User: The target is a nucleotidyltransferase domain-containing protein from Chloroflexota.

Target sequence: MAMQQISADQMQSLHDLLARSSDILVAYLFGSFARGKAGPLSDLDVAILLAGRLSREGRLQRRLDIGWEISHLLRVDAVDVVVLNDAPLPLAYRVLRDGVVLFCQDEDARIRYQADIISRYLDFKPLLERHARALIHRGRTGDLFNGHHPYHQALQRHRRRRGGPARNAEDPT

Starting minibinder: MEERIEKLLEKFSKNPEFKDISEDDLKKLIELFLKFNPGYSEDYPFEYALEDVEEFLRKVINQ

Modelled complex:
Amino acid sequence: MAMQQISADQMQSLHDLLARSSDILVAYLFGSFARGKAGPLSDLDVAILLAGRLSREGRLQRRLDIGWEISHLLRVDAVDVVVLNDAPLPLAYRVLRDGVVLFCQDEDARIRYQADIISRYLDFKPLLERHARALIHRGRTGDLFNGHHPYHQALQRHRRRRGGPARNAEDPT
Amino acid sequence: MEERIEKLLEKFSKNPEFKDISEDDLKKLIELFLKFNPGYSEDYPFEYALEDVEEFLRKVINQ
């Protein structure tokens, strides 16, 4: 499959478009284009962190407006815009891990956002991996994993306390 | 969720890297991963879920 690339001129145009918007604190290129794996049918994936106190509906409208502007500017077939303020945690983490910064007007906000997302994502991973390893190894001599292991209750409690209370409950779409 | 679990199970059951894990255990690991964070809902792109679960499985098996 032939790889698609964004030209240097297109990258500059994209940067200049995003830079005109005072409410965009940080923008990333992510997905297949950022990974060098874009094909002819790939979406152009852009993630943005918005300033201000827009409602969720207001942020949705900004997402649509920016998507249309990028599509029009670059004349690309499909553009997907993610508003990081509302993104699910695993998606936000993936943007930070795999993405390339397109534009950043507030480095302190970027660093704070990155630290928050990474911390939240990594809070649950060690517990998950420990349970998974116990399941696979079914215990060593003497202490076999069984269905009555106390981790069942800890796992349920972790999902409610870490994944639910403030962030997921505030931001369900 | 159950549809996504079954699609992932089908993909990983065919992967020779994971041939030594029973299908029941593989399903339990996939369920554990996807249910641990609500952000892995059906709205999370399947291709991303596939990559994330694959990375998780490799890390768990190699340790």
């Amino acid at each position: 499959m032939a790889m698609q690339q964004i030209s240097a001129d297109q990258m500059q145009s994209l940067h200049d478009l995003l830079a005109r918007s005072s409410d965009i604190l940080v923008a990333y290129l992510f997905g297949s284009f950022a990974r060098g794996k874009a094909g002819p049918l790939s979406d152009l994936d852009v993630a943005i962190l918005l300033a201000g106190r827009l409602s969720r509906e207001g942020r949705l409208q900004r997402r649509l407006d920016i998507g249309w502007e990028i599509s029009h500017l670059l004349r690309v077939d499909a553009v997907d815009v993610v508003v990081l303020n509302d993104a699910p945690l695993p998606l936000a983490y993936r943007v930070l891990r795999d993405g390339v910064v397109l534009f950043c007007q507030d480095e302190d906000a970027r660093i704070r956002y990155q630290a928050d997302i990474i911390s939240r994502y990594l809070d649950f991973k060690p517990l998950l991996e420990r349970h998974a390893r116990a399941l696979i190894h079914r215990g060593r001599t003497g202490d076999l994993f069984n269905g009555h292991h106390p981790y069942h209750q800890a796992l349920q409690r972790h999902r409610r306390r870490r994944g639910g209370p403030a962030r997921n409950a505030e931001d369900p779409t | 969720m159950e549809e996504r679990i079954e699609k992932l199970l089908e993909k990983f059951s065919k992967n020779p890297e994971f041939k030594d894990i029973s299908e029941d255990d593989l399903k339990k690991l996939i369920e554990l991963f996807l249910k641990f964070n609500p952000g892995y809902s059906e709205d999370y792109p399947f291709e991303y879920a596939l990559e994330d679960v694959e990375e998780f499985l490799r890390k768990v098996i190699n340790q």

All structures and changes in binding here are computed, not measured.

Binder Gln63, in a loop, rests against target Arg133. What does p.Gln63Asn do to affinity?

Model: It leaves predicted affinity about the same. The shorter asparagine only grazes target Arg133, suggesting that this contact matters little. The starting design remains the incumbent.

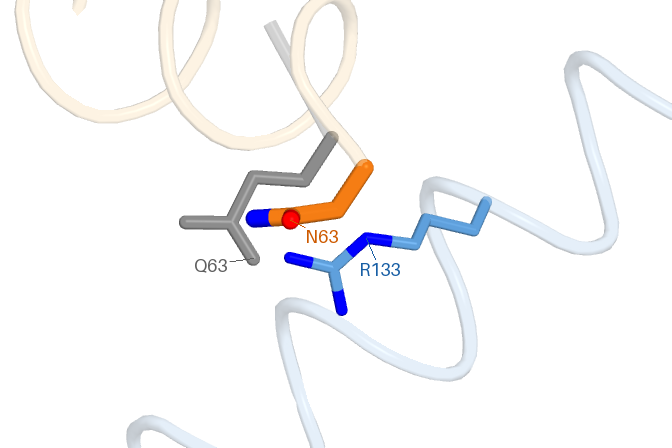
The swap p.Gln63Asn beside target Arg133, with the old side chain gray, the new one orange and target residues blue. Dashes in these pictures mark polar contacts in a single prediction; only those that persist from model to model count as bonds in the text.

User: Binder loop residue Tyr40 lies against target Pro90 and hydrogen-bonds to target Tyr121. Which way does affinity move with p.Tyr40Phe?

Model: Sharply downward, in the prediction. The binder can no longer be placed reliably, so its new contacts are unknown. Phenylalanine lacks only the hydroxyl, which points to that group as an important anchor.

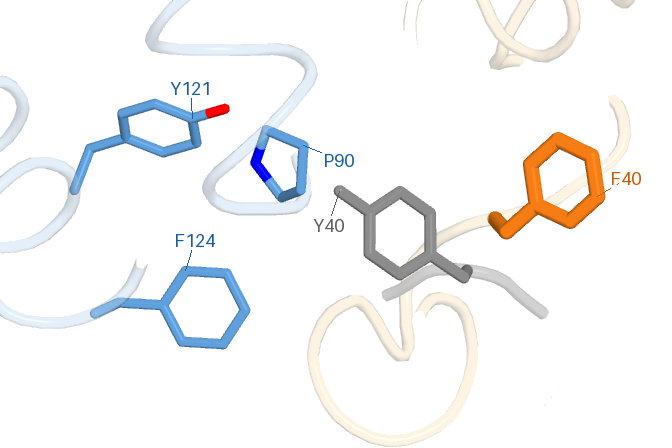
The swap p.Tyr40Phe with target Pro90, Tyr121 and Phe124.

User: Tyr48, in the binder's third helix, touches target Phe30, Leu91 and Arg94. With p.Tyr48Arg, does the binder become less sticky?

Model: Yes, it is predicted to be less sticky. In a shifted pose, arginine still touches target Phe30 and Leu91 and forms salt bridges with Asp45 and Asp80, but sits near the target's positive Arg94. That repulsion and the missing aromatic ring probably outweigh the new bridges.

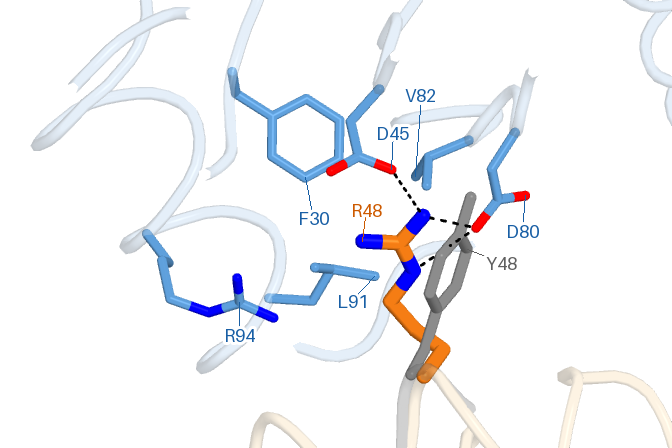
The swap p.Tyr48Arg, old binder overlaid on the new pose, with target Phe30, Asp45, Asp80, Leu91 and Arg94.

User: Glu47, in the same binder helix, has no stable target contact. Does p.Glu47Lys compromise binding relative to the incumbent?

Model: No, predicted binding improves, and this design becomes the incumbent. Lysine forms salt bridges with target Asp43, Asp45 and Asp80, so the likely gain comes from facing an acidic cluster with a positive charge instead of a negative one. The binder also shifts, bringing its Phe33 against target Pro90 and its Tyr40 against target Pro88, while its Glu51 loses a bridge to target Arg35.

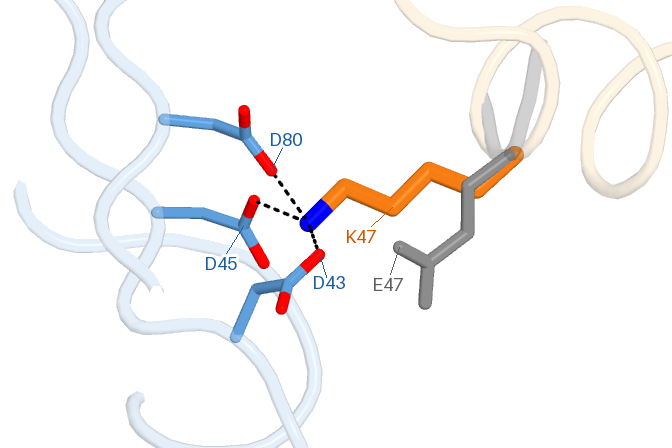
The swap p.Glu47Lys, old binder overlaid on the new pose, with target Asp43, Asp45 and Asp80.

User: Binder Gly39, in a loop, just brushes target Pro88. What does p.Gly39Trp do to affinity?

Model: It greatly reduces predicted affinity. No trustworthy pose emerges, so contacts cannot explain the loss. The loop may need glycine's flexibility or lack room for a large ring.

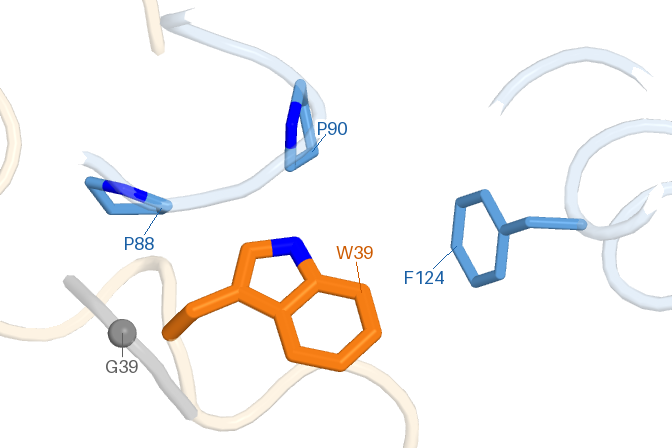
The swap p.Gly39Trp with target Pro88, Pro90 and Phe124.

User: Lys59, in the binder's third helix, now lies against target Lys125. Which direction does affinity take with p.Lys59Ser?

Model: Upward, by prediction, making this design the incumbent. Serine hydrogen-bonds to target Glu129, and binder Pro45 and Glu51 gain packing against target Asp80 and Arg94, respectively. Removing one of two neighboring positive charges plausibly helps, as may the new hydrogen bond.

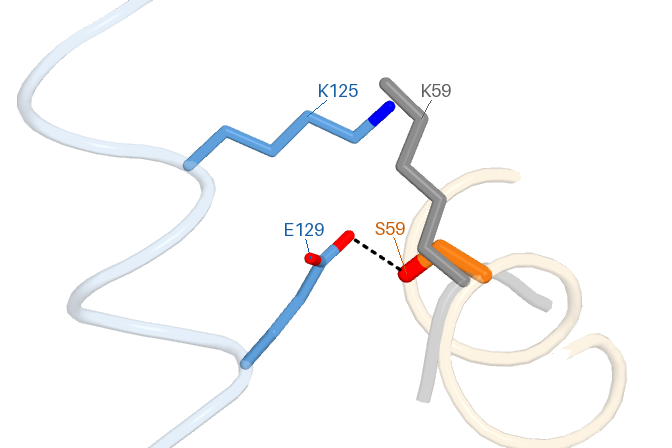
The swap p.Lys59Ser with target Lys125 and Glu129.

User: Binder Gln63 now only skims target Glu129 and Arg133. With p.Gln63Asn on this incumbent, is the binder less sticky?

Model: No, it is modelled as about equally sticky. Asparagine settles against target Arg133, which also gains a backbone hydrogen bond from binder Ser59. These contacts near the binder's end apparently add little, and the incumbent stays.

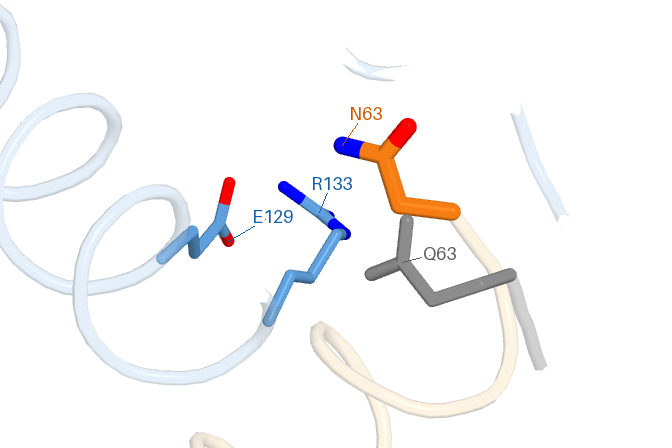
The swap p.Gln63Asn with target Glu129 and Arg133.

User: Val60, in the binder's third helix, lightly touches target Ala132 and Ile136. Does p.Val60Ile compromise binding?

Model: No, predicted binding roughly matches that of the incumbent, which is kept. Isoleucine packs against target Glu129 and Ala132, while binder Glu51 loses its packing against target Arg94. A slightly larger branched side chain seems tolerated without net benefit.

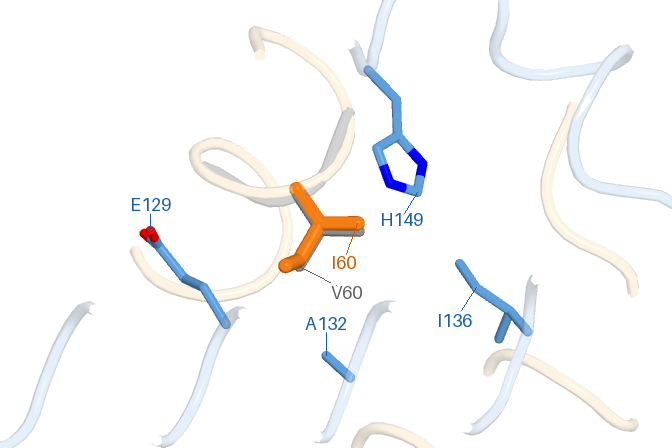
The swap p.Val60Ile, old binder overlaid on the new pose, with target Glu129, Ala132 and Ile136.

User: Binder Tyr48 now contacts target Phe30, Asp45, Val82 and Leu91, with a hydrogen bond to Asp45. What does p.Tyr48Phe do to affinity?

Model: It leaves computed affinity essentially alone, so tyrosine stays. Phenylalanine loses the hydrogen bond, keeps the packing and also reaches target Asp80. Here the ring appears to matter more than the hydroxyl.

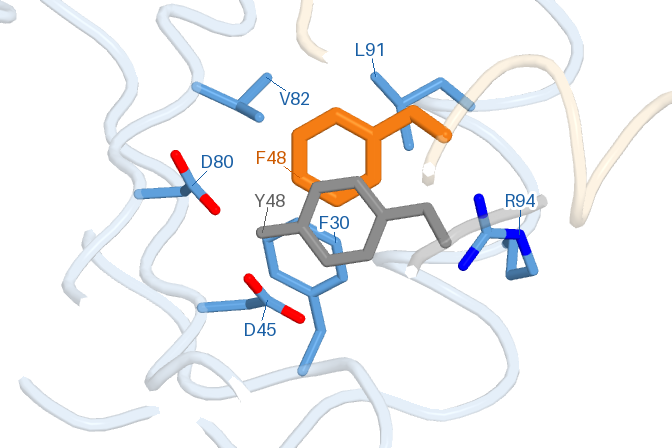
The swap p.Tyr48Phe with target Phe30, Asp45, Asp80, Val82 and Leu91.

User: Back at binder Gln63, with its faint contacts to target Glu129 and Arg133, which way does affinity move with p.Gln63Asp?

Model: Predicted affinity stays about where it is, and the incumbent holds. Aspartate forms a salt bridge with target Arg133, but a charge pair at a chain end, probably mobile and exposed to water, may be worth little.

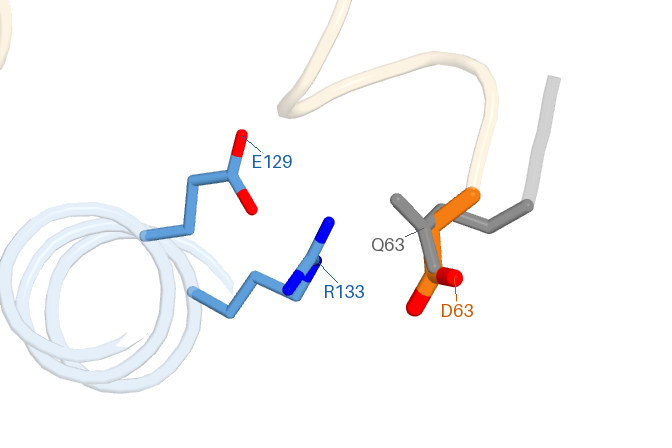
The swap p.Gln63Asp with target Glu129 and Arg133.

User: Binder Tyr40 now nestles against target Pro88, Pro90 and Leu91, hydrogen-bonding to the Leu91 backbone. Does p.Tyr40Trp make the binder less sticky?

Model: Yes, far less sticky in the prediction. Tryptophan keeps only a glancing contact with target Pro88, and the residue's hydrogen bond is gone. Together with the phenylalanine design, this suggests that the site needs both tyrosine's shape and its hydroxyl.

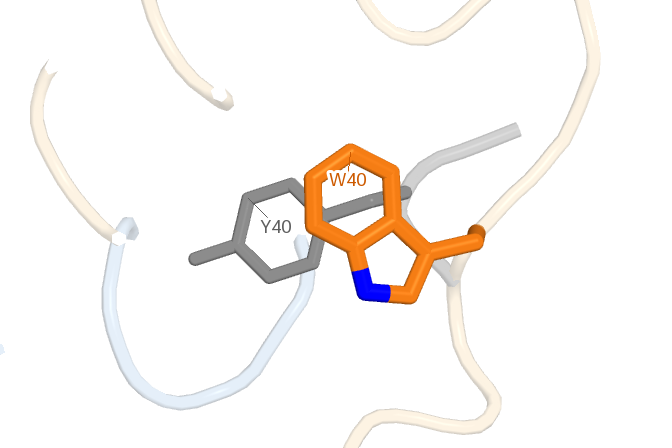
The swap p.Tyr40Trp, old binder overlaid on the new pose, with no target residue near enough to draw.

User: Binder Tyr48 sits among target Phe30, Asp45, Val82 and Leu91. Does p.Tyr48Ala compromise binding?

Model: Yes, it weakens predicted binding. Of those target residues, alanine reaches only Leu91. Since phenylalanine is tolerated while arginine and alanine lose ground, an aromatic ring probably fills this patch best.

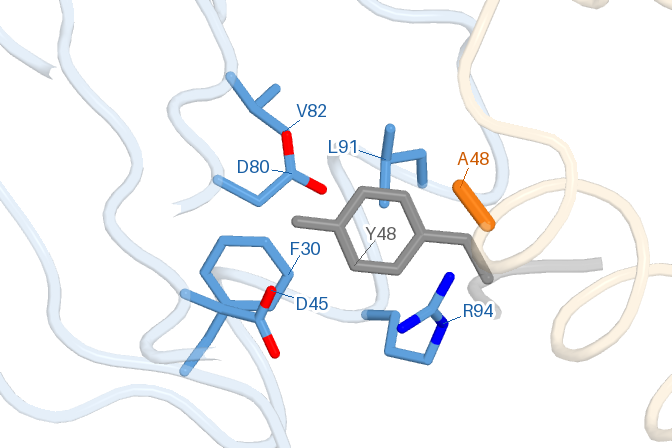
The swap p.Tyr48Ala with target Phe30, Asp45, Val82 and Leu91.

User: Asp52, in the binder's third helix, touches target Pro90 and forms a salt bridge with target Arg94. What does p.Asp52Leu do to affinity?

Model: It reduces modelled affinity. Leucine lies against target Pro90, Leu91 and Arg94, and binder Glu55 picks up a bridge to that arginine. However, binder Tyr40 loses its hold on target Pro90 and Leu91, hydrogen bond included. The added hydrophobic contact seemingly cannot repay the lost charge and disturbed anchor.

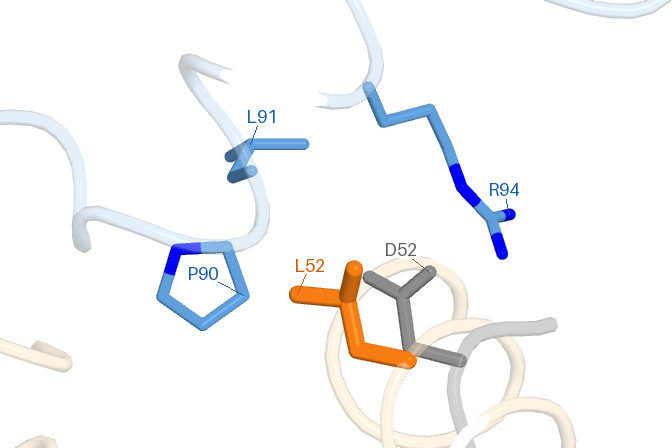
The swap p.Asp52Leu with target Pro90, Leu91 and Arg94.

User: Lys28, in the binder's second helix, leans on target Leu135. Where does affinity go with p.Lys28Arg?

Model: It is predicted to stay roughly put, so the incumbent stands. Arginine touches the same leucine, and either long side chain can presumably supply that contact.

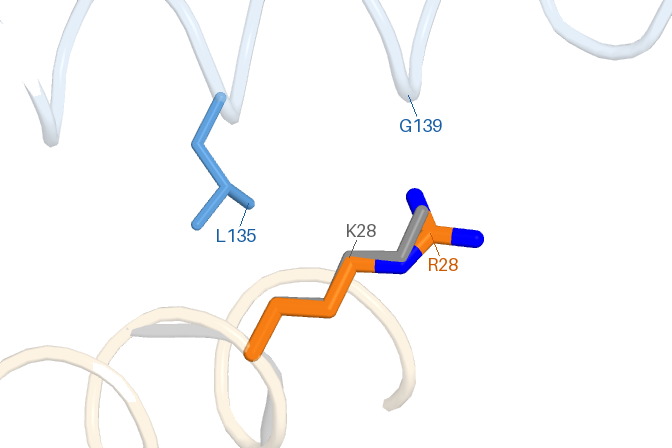
The swap p.Lys28Arg, old binder overlaid on the new pose, with target Leu135 and Gly139.

User: The binder's own Asp43, in a loop, makes a backbone hydrogen bond to target Arg63. With p.Asp43Trp, does the binder become less sticky?

Model: Yes, it is expected to be less sticky. Tryptophan meets target Arg56 instead, and binder Tyr40 again loses its contacts with target Pro90 and Leu91. The bulky ring may distort the loop that positions this tyrosine.

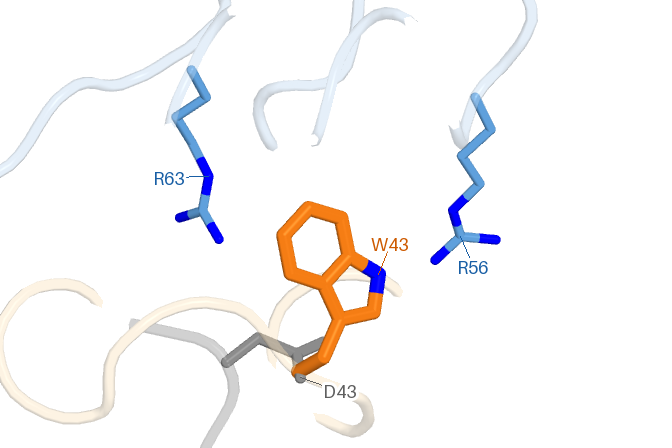
The swap p.Asp43Trp with target Arg56 and Arg63.

User: Phe36, in the binder's second helix, contacts target Phe124, Leu127, Leu128 and His131. Does p.Phe36Tyr compromise binding?

Model: No, predicted binding is about level, and the incumbent remains. Tyrosine adds a hydrogen bond to target His131 but loses touch with target Leu127, possibly an even trade.

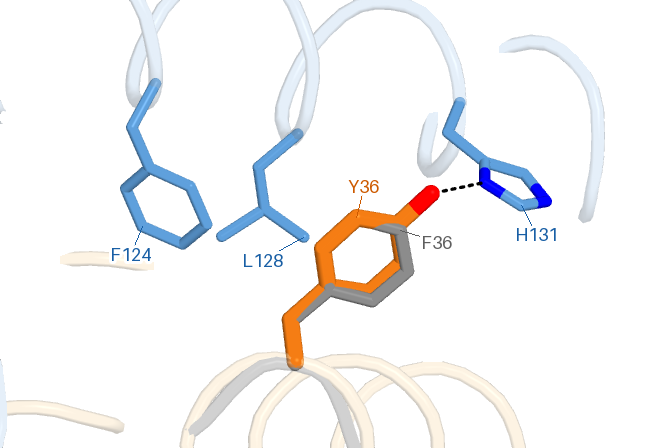
The swap p.Phe36Tyr, old binder overlaid on the new pose, with target Phe124, Leu128 and His131.

User: Binder Val60 makes only light contact with target Ala132 and Ile136. What does p.Val60Ala do to affinity?

Model: It lowers predicted affinity. Alanine grazes the same residues, so its own contacts do not explain the drop. Binder Asp25 does lose contact with target Ile136, so the bulk of valine or isoleucine may help hold the binder's helices in place.

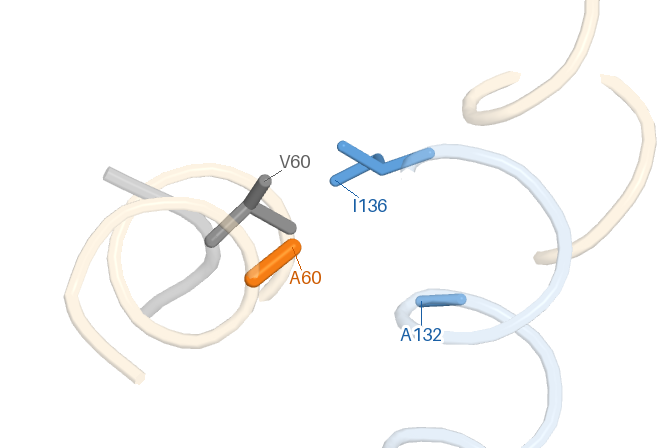
The swap p.Val60Ala with target Ala132 and Ile136.

User: Which design is best overall?

Model: The one carrying p.Glu47Lys + p.Lys59Ser. It is predicted to bind far better than the starting design, and its interface is modelled with confidence.

Final sequence: MEERIEKLLEKFSKNPEFKDISEDDLKKLIELFLKFNPGYSEDYPFKYALEDVEEFLRSVINQ

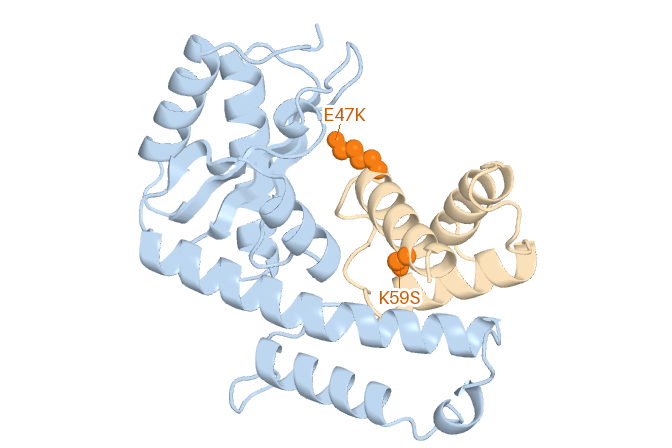
The whole final complex, with the target pale blue, the binder pale orange and the side chains that differ from the start as orange spheres.

User: What does this target want from a binder?

Model: The predictions favor matched charges along the binder's third helix: lysine at 47 for target Asp43, Asp45 and Asp80, and acidic residues at 51, 52 and 55 for target Arg94 and Arg97. At binder position 59, near target Lys125 and Glu129, they prefer a small, neutral serine to lysine.

They also favor two aromatic anchors on the binder: specifically tyrosine at 40, against target Pro88, Pro90 and Leu91, and either tyrosine or phenylalanine at 48, against target Phe30, Val82 and Leu91. Hydrophobic binder residues Leu29, Leu32, Phe33, Phe36 and Phe56 cover the target helix from Phe124 to Ile136, though only Phe36 is probed by a swap.

On the binder, the predictions argue against tryptophan at loop positions 39, 40 and 43, losing the hydroxyl at 40 or the ring at 48, leucine in place of Asp52, and shrinking Val60 to alanine. The swaps at binder positions 28, 36 and 63 make little predicted difference, even when they add a hydrogen bond or salt bridge.